# Side-chain changes in a minibinder against a helix-turn-helix protein

The target was a helix-turn-helix protein from Gammaproteobacteria.

Target sequence: MPTLRPIKPTERSAQREHLEQALANGDVTIGQAIKTIRRDWMGIPQKRMAEIAGISVGTLSSIERDSGNVTVANINRVLRVFGGYLNIRLK

Starting binder sequence: SFNKKDVIKLIIRVIKRVIKYAKEHPDMDKEDVDNMLTFEEALVYSLLEGHMMPELAVYMLKKIIKQYKGKLPKFKDFFEELEKEVDEFEKNN

Predicted structure:
Amino acid sequence: MPTLRPIKPTERSAQREHLEQALANGDVTIGQAIKTIRRDWMGIPQKRMAEIAGISVGTLSSIERDSGNVTVANINRVLRVFGGYLNIRLK
Amino acid sequence: SFNKKDVIKLIIRVIKRVIKYAKEHPDMDKEDVDNMLTFEEALVYSLLEGHMMPELAVYMLKKIIKQYKGKLPKFKDFFEELEKEVDEFEKNN
């Protein structure tokens, strides 16, 4: 089982900025970002994350792989676990 | 599901217990105590700012306690007391 790594406030800010830049540049997808936060930042297993989000493990796996017919509602359920939500950026 | 204010109160109780215990046990590694308290305080901050669901915060608190129980085996009994407090919170909420 991977070691759980709580995120310090200053480390969280830097990690968030880097992930936002990668998303903006098209270097990562929403599914890849969710997987990074869950696995690498939080160290939480898919089963536990899915339970908290109120979705199936299969649905979470599909979201993280960018596969299948993933709904906006399910993405928001997942993002809500760590206080996130889908947004539109206009420029 | 857990009430956000109750989870914050639980984490603050754990923080206070760690501070008190560390004062009574100066042989406890100061860097480890400081890092543990920083992680626990970050959970409170995350809950207050809406950056974390209460259920995730309780899960993370349990993992922090378990991690430091393993890292500081001399103080295992103290960490087991903390684990029992969080488990009791989960049973009653």
């Amino acid at each position: 089982m991977p070691t759980l790594r709580p995120i310090k406030p200053t480390e969280r800010s830097a990690q968030r900025e880097h992930l936002e830049q990668a998303l903006a540049n098209g270097d990562v997808t929403i599914g890849q970002a969710i997987k990074t936060i869950r696995r690498d930042w939080m160290g939480i297993p898919q089963k536990r994350m899915a339970e908290i989000a109120g979705i199936s493990v299969g649905t979470l796996s599909s979201i993280e792989r960018d596969s299948g017919n993933v709904t906006v509602a399910n993405i928001n359920r997942v993002l809500r676990v760590f206080g996130g939500y889908l947004n539109i950026r206009l420029k | 599901s857990f009430n956000k204010k109750d989870v914050i109160k639980l984490i603050i109780r754990v923080i206070k217990r760690v501070i008190k215990y560390a004062k009574e046990h100066p042989d406890m590694d100061k860097e480890d105590v400081d890092n543990m308290l920083t992680f626990e305080e970050a959970l409170v901050y995350s809950l207050l700012e809406g950056h974390m669901m209460p259920e995730l915060a309780v899960y993370m608190l349990k993992k922090i306690i378990k991690q430091y129980k393993g890292k500081l085996p001399k103080f295992k009994d103290f960490f087991e007391e903390l684990e029992k407090e969080v488990d009791e919170f989960e049973k009653n909420n």

All structures were computed models, and the binding outcomes drawn from them were predictions rather than measurements.

## The binder's methionines and helix 2

Round 1 made the change M60V in binder helix 3, where the methionine lay against target L4 and M42. The predicted effect on binding, judged against the starting design, was a reduction. The variant could not be placed reliably on the target. Valine, short and branched near the backbone, may have lacked the reach of methionine. The starting design remained the running best.

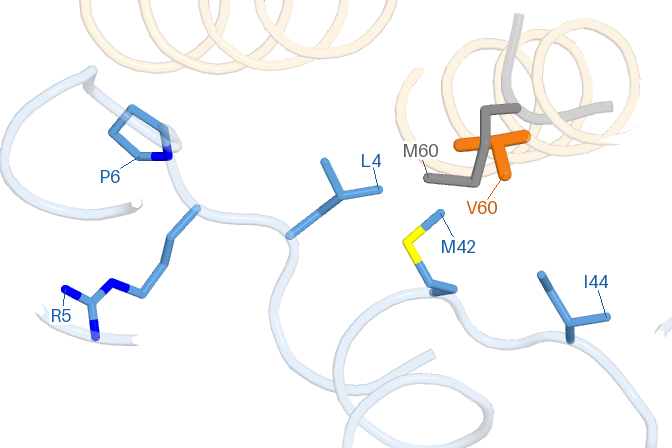
M60V near target L4 and M42, with the old side chain gray, the new one orange and target residues blue. These views use one predicted model apiece and draw its polar contacts as dashes; only those that persist from model to model count as bonds in the text.

Round 2 tested M53A in the loop before helix 3. Binder M53 rested on target I52, R80 and V81 and shared a backbone hydrogen bond with V81. The variant's modelled binding was weaker than that of the running best. Its position on the target became uncertain. Alanine can form the same backbone bond, so the loss probably came from the missing side-chain packing.

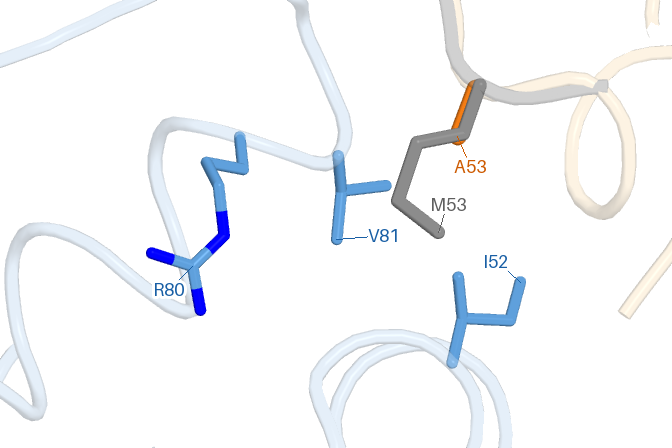
M53A beside target I52, R80 and V81.

Round 3 combined N35D and T38D in helix 2. N35 had no consistent partner, and T38 only grazed target K8. Set against the running best, the pair was predicted to bind better, and both changes were carried forward. D38 formed a salt bridge with K8 and D35 brushed it, while binder M52 and M60 lost contact with target M42 and L4, respectively. Negative charge near the lysine plausibly helped, though neither change was tested alone.

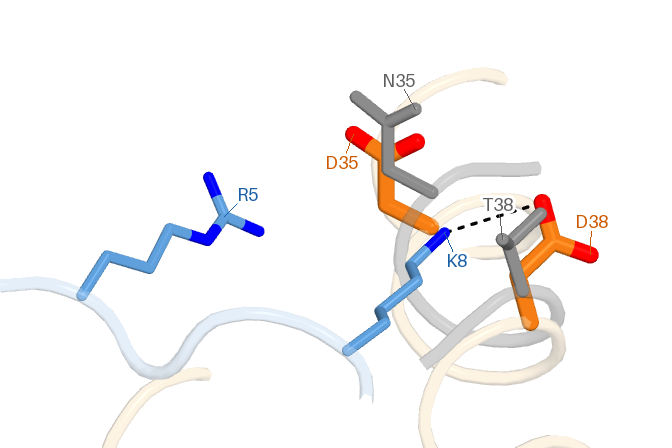
N35D and T38D with target R5 and K8.

## Helices 3 and 4

Round 4 introduced E90Y in helix 4, where the glutamate just reached target R48. The computed effect on binding was neutral, and the change was not kept. Tyrosine made equally slight contact with R48, suggesting a position too peripheral to contribute much.

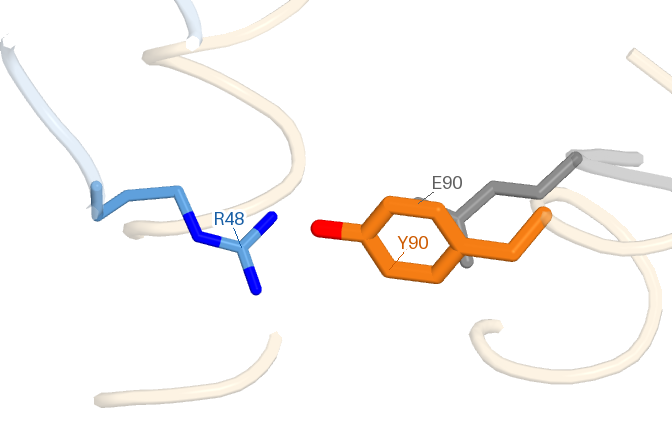
E90Y near target R48.

Round 5 tried Y68E at a helix 3 position with no lasting target contact. This variant's predicted binding was on par with that of the running best, which stayed in place. Glutamate found no partner either. Elsewhere, binder F39 gained contact with target R5 and binder A42 lost contact with target P9, apparently to little net effect.

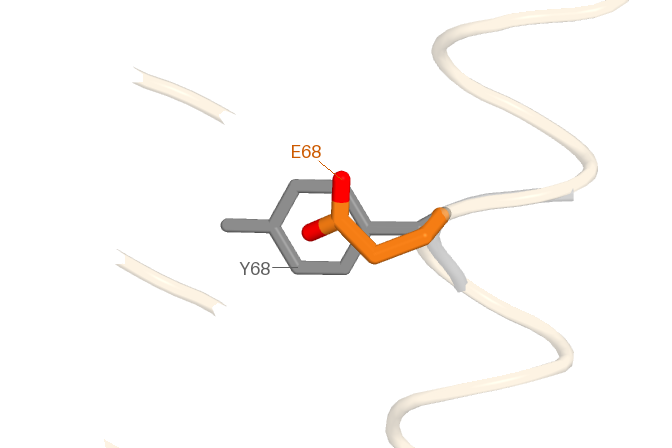
Y68E, with the old binder laid onto the new pose and no target residue close enough to draw.

Round 6 made Y59L in helix 3, replacing a ring that lay against target I44 and R48. Compared with the running best, it was predicted to bind worse. No dependable arrangement of the complex emerged. Leucine is hydrophobic, but perhaps could not replace the broad, flat face that tyrosine offers to isoleucine and arginine.

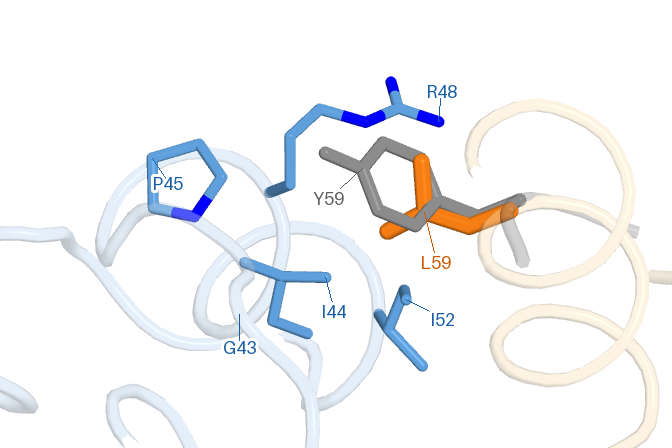
Y59L among target I44, P45 and R48.

Round 7 replaced the same tyrosine, still against target I44 and R48, through Y59R. The predicted effect on binding was a large reduction. Again the binder had no well-defined placement. Besides removing the ring, arginine would bring positive charge near target R48, which may explain why it fared worse than leucine.

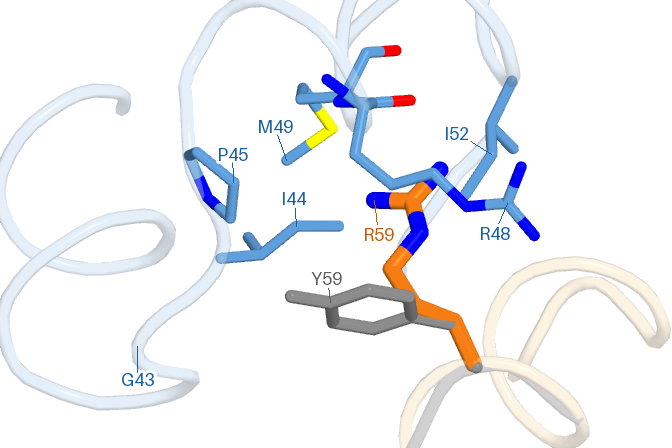
The Y59R variant laid onto the earlier design's pose, near target I44, R48 and I52.

## The loop and the surrounding helices

Round 8 paired H51R in the loop with K63R in helix 3. H51 skimmed target F82 and G83, while K63 hydrogen-bonded to the backbone of target G43. The variant's modelled binding was stronger, and it became the running best. R51 remained marginal, but R63 lay against target L4 and bonded to the backbones of M42 and G43. Binder M60 lost contact with target P6. Arginine can donate hydrogen bonds in several directions, making R63 a plausible contributor, although this round could not separate the changes.

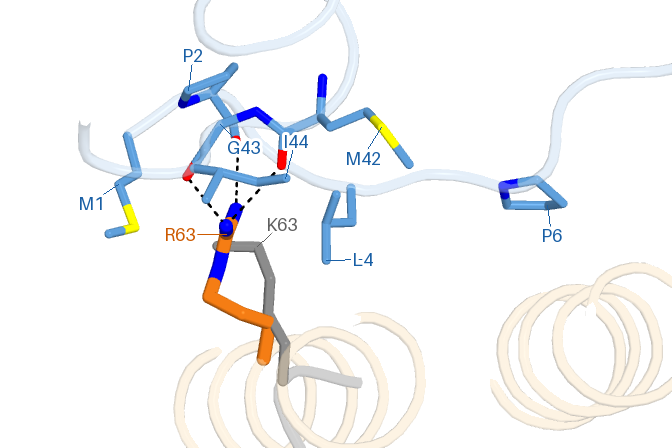
K63R with target L4, M42 and G43.

Round 9 combined D35F and Y59W. D35 lightly touched target P6, and Y59 sat against target I44 and R48. Relative to the running best, predicted binding was worse. Yet F35 now covered target L4, R5 and P6, and W59 added target P45 to the tyrosine's partners. These contacts did not explain the loss, and neither change could be blamed alone.

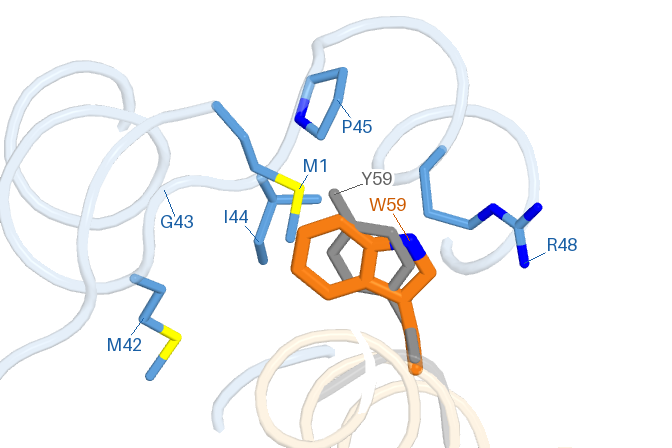
Y59W beside target I44, P45 and R48.

Round 10 tested E90K in helix 4, where the glutamate by now had no regular target partner. The expected effect on binding was neutral, so E90 stayed. Lysine came near the like charge of target R48 without evident penalty, again suggesting a tolerant position at the edge of the interface.

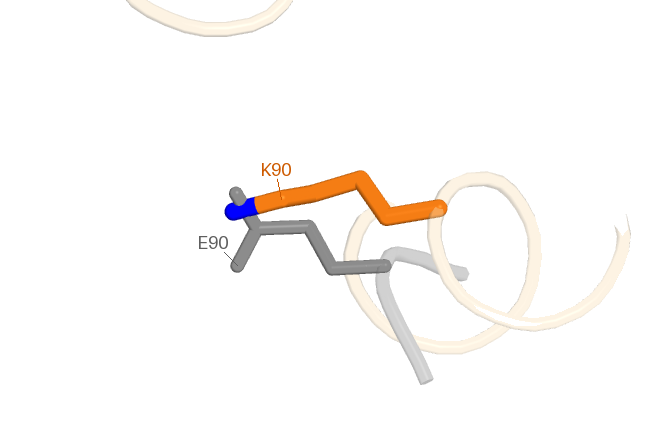
E90K, with no target residue close enough to draw.

Round 11 made M53E, replacing the loop methionine that rested on target I52, R80 and V81. This variant's computed binding was weaker than that of the running best. Glutamate kept R80, V81 and the backbone hydrogen bond but lost I52, probably because a carboxylate suits that nonpolar surface poorly. Binder R51 also approached the like-charged target R12, and binder Q67 lost its hydrogen bond to the backbone of target L4.

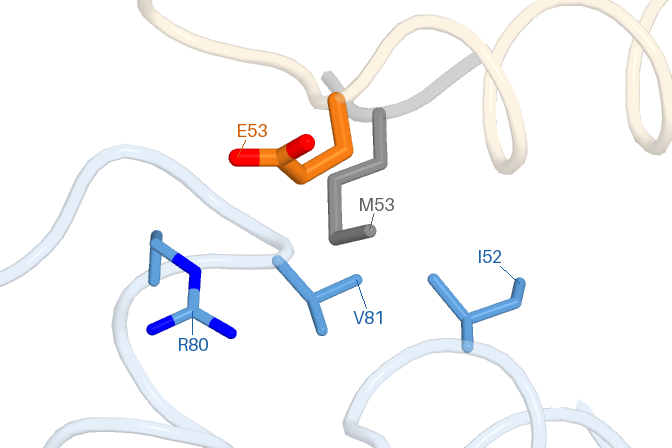
M53E with target I52, R80 and V81.

Round 12 introduced R63I, where arginine touched target L4 and bonded to the backbones of M42 and G43. Against the running best, the prediction was for poorer binding. Isoleucine held no persistent contact, and binder R51 and Q67 shifted as in round 11. A short nonpolar side chain presumably could supply neither the reach nor the hydrogen bonds of arginine.

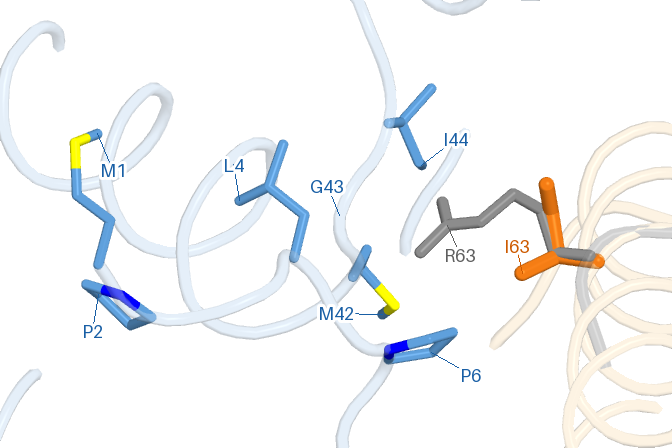
R63I near target L4, M42 and G43.

Round 13 tried L56Y in helix 3, where leucine sat among target M42, I44, I52 and V81. The predicted effect on binding was a large reduction. The variant settled into no trustworthy position. The likeliest reading was that this hydrophobic patch had too little room for a rigid ring with a polar tip.

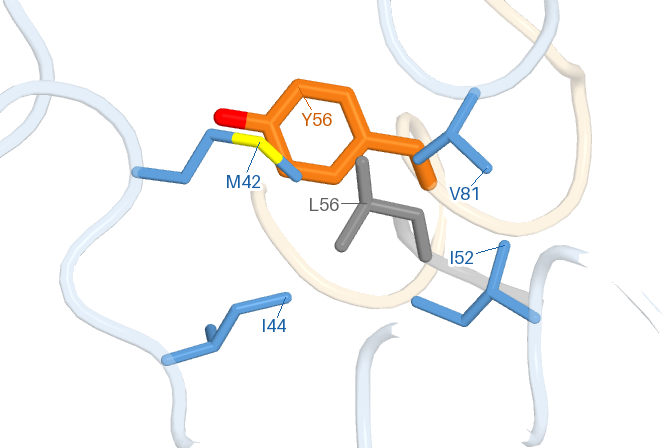
L56Y among target M42, I44, I52 and V81.

Round 14 restored the loop histidine through R51H. The arginine had only grazed target V81, F82 and G83. The variant's modelled binding matched that of the running best, and R51 was retained. Histidine hydrogen-bonded to target R16, while binder L56 exchanged target M42 for F82. Because this variant still carried R63, it pointed to K63R as the source of the gain in round 8.

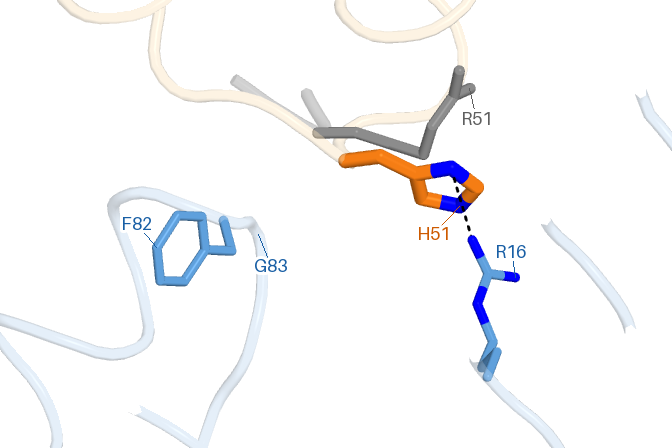
R51H with target R16, F82 and G83.

## The middle and end of helix 2

Round 15 made S46D in helix 2, where serine had no stable contact with the target. Compared with the running best, it was predicted to bind better and was carried forward. D46 formed a salt bridge with target R12, the probable source of the gain. Binder F39 also reached target R5, while binder R51 came near R12, a repulsion that the new acid may have softened.

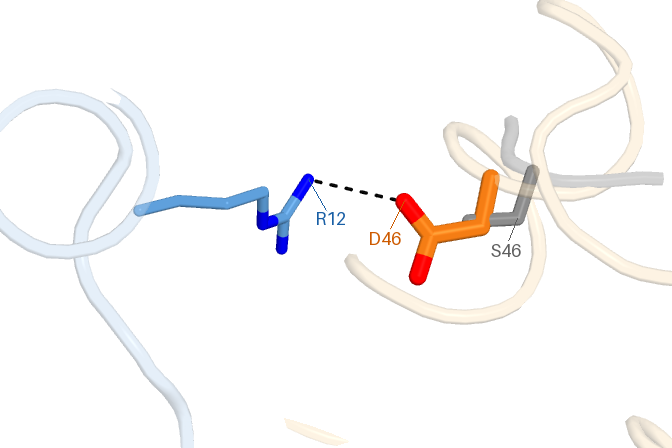
S46D beside target R12.

Round 16 introduced A42N one helical turn away, where alanine just brushed target R12. The computed effect on binding was an improvement, and the change was kept. Asparagine hydrogen-bonded to the backbone of target I7. Binder I64 gained contact with target L4, and binder F39 lost target P6. The amide probably helped by supplying a partner for exposed backbone in the target's N-terminal loop.

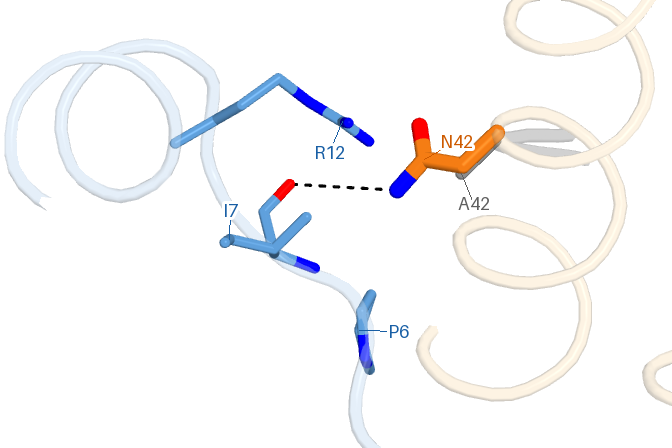
A42N with target P6, I7 and R12.

## The surface around target I52 and V81

Round 17 combined the loop changes R51E and M53V. R51 lay near the positive charge of target R12, and M53 covered target I52, R80 and V81. The variant's predicted binding was far weaker than that of the running best. E51 formed salt bridges with target R12 and R16, while V53 kept the methionine's other contacts but lost I52. That loss echoed M53E and may have outweighed the salt bridges, although neither change was isolated.

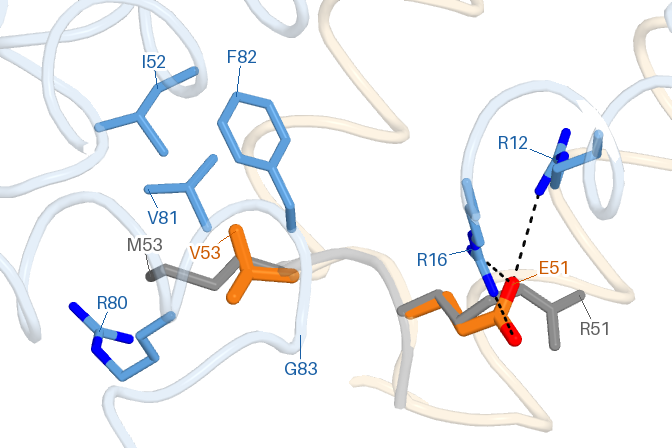
R51E and M53V with target R12, R16, I52, R80 and V81.

Round 18 paired M53W with Q67M in helix 3. M53 still lay on target I52, R80 and V81, while Q67 touched target T3 and L4 and bonded to the L4 backbone. Set against the running best, the pair was predicted to bind far worse. W53 added a hydrogen bond to the R80 backbone but lost I52, and M67 moved to target R5 and P6. Helix 2 contacts also rearranged, with binder D35 gaining a salt bridge to target K8. Losing I52, the L4 bond or both may have been responsible.

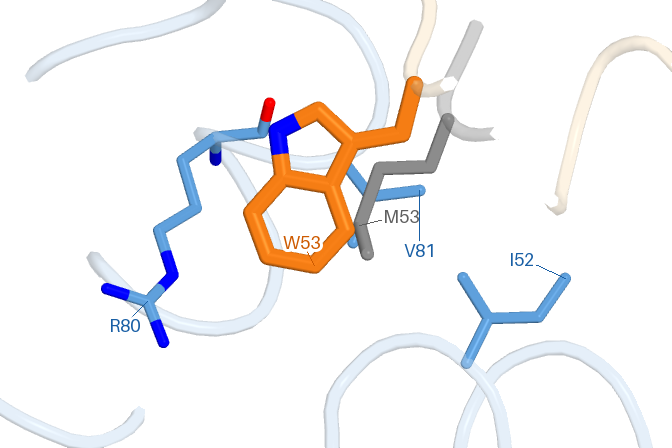
M53W beside target I52, R80 and V81.

Round 19 made L56A, shortening the helix 3 leucine that pressed against target M42, I44, I52 and V81. The predicted effect on binding was an improvement, and the variant became the running best. Alanine only skimmed those residues, so local contacts did not explain the gain. Binder D38 moved from target P6 to K8 and P9, binder F39 moved from target R5 to P6, and binder R63 lost its bond to target M42. Together with L56Y, this suggested a crowded site where a smaller side chain let the binder settle more comfortably.

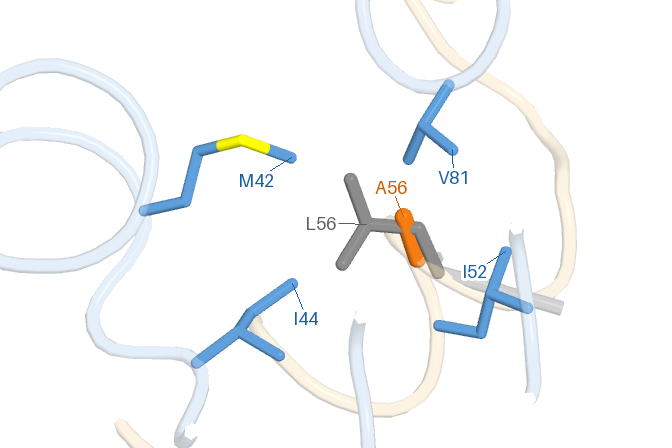
L56A among target M42, I44, I52 and V81.

## The interface as a whole

The overall best design carried N35D, T38D, A42N, S46D, H51R, L56A and K63R. It was predicted to bind far better than the starting design, with a confidently modelled interface.

Final binder sequence: SFNKKDVIKLIIRVIKRVIKYAKEHPDMDKEDVDDMLDFEENLVYDLLEGRMMPEAAVYMLKRIIKQYKGKLPKFKDFFEELEKEVDEFEKNN

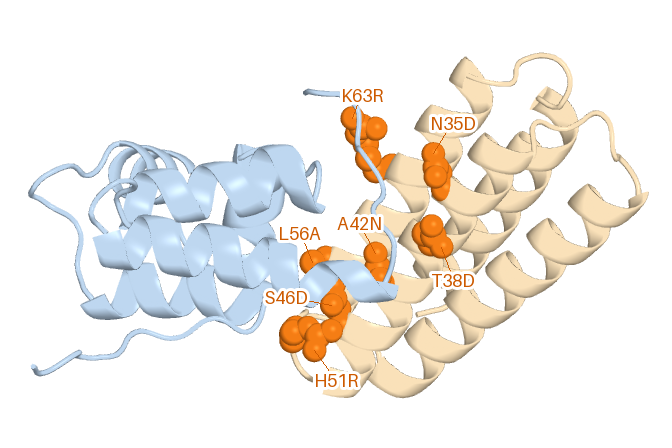
The final complex, with the target pale blue, the binder pale orange and side chains that differ from the start as orange spheres.

The predictions favored a hydrophobic center with closely matched shapes: binder M53 reaching target I52 as well as R80 and V81, binder Y59 against target I44, P45 and R48, and binder M60 on target M42 and I44. Between them, position 56 did best as alanine.

Along the target's N-terminal stretch, they favored acids on helix 2, with binder D35 and D38 near target P6 to P9 and binder D46 paired with target R12. Hydrogen-bonding side chains suited the exposed backbone, with binder N42, R63 and Q67 engaging target I7, P2 and L4, respectively, in the final model. Binder F39 and I64 added nonpolar packing around target L4.

Binder positions 68 and 90 tolerated the changes tried, and position 51 accepted histidine or arginine. The predictions argued against shortening M53 or M60, placing an acid at 53, removing the ring at 59, putting isoleucine at 63 or adding bulk at 56. Extra contacts elsewhere did not rescue the variants in which position 53 lost its hold on target I52.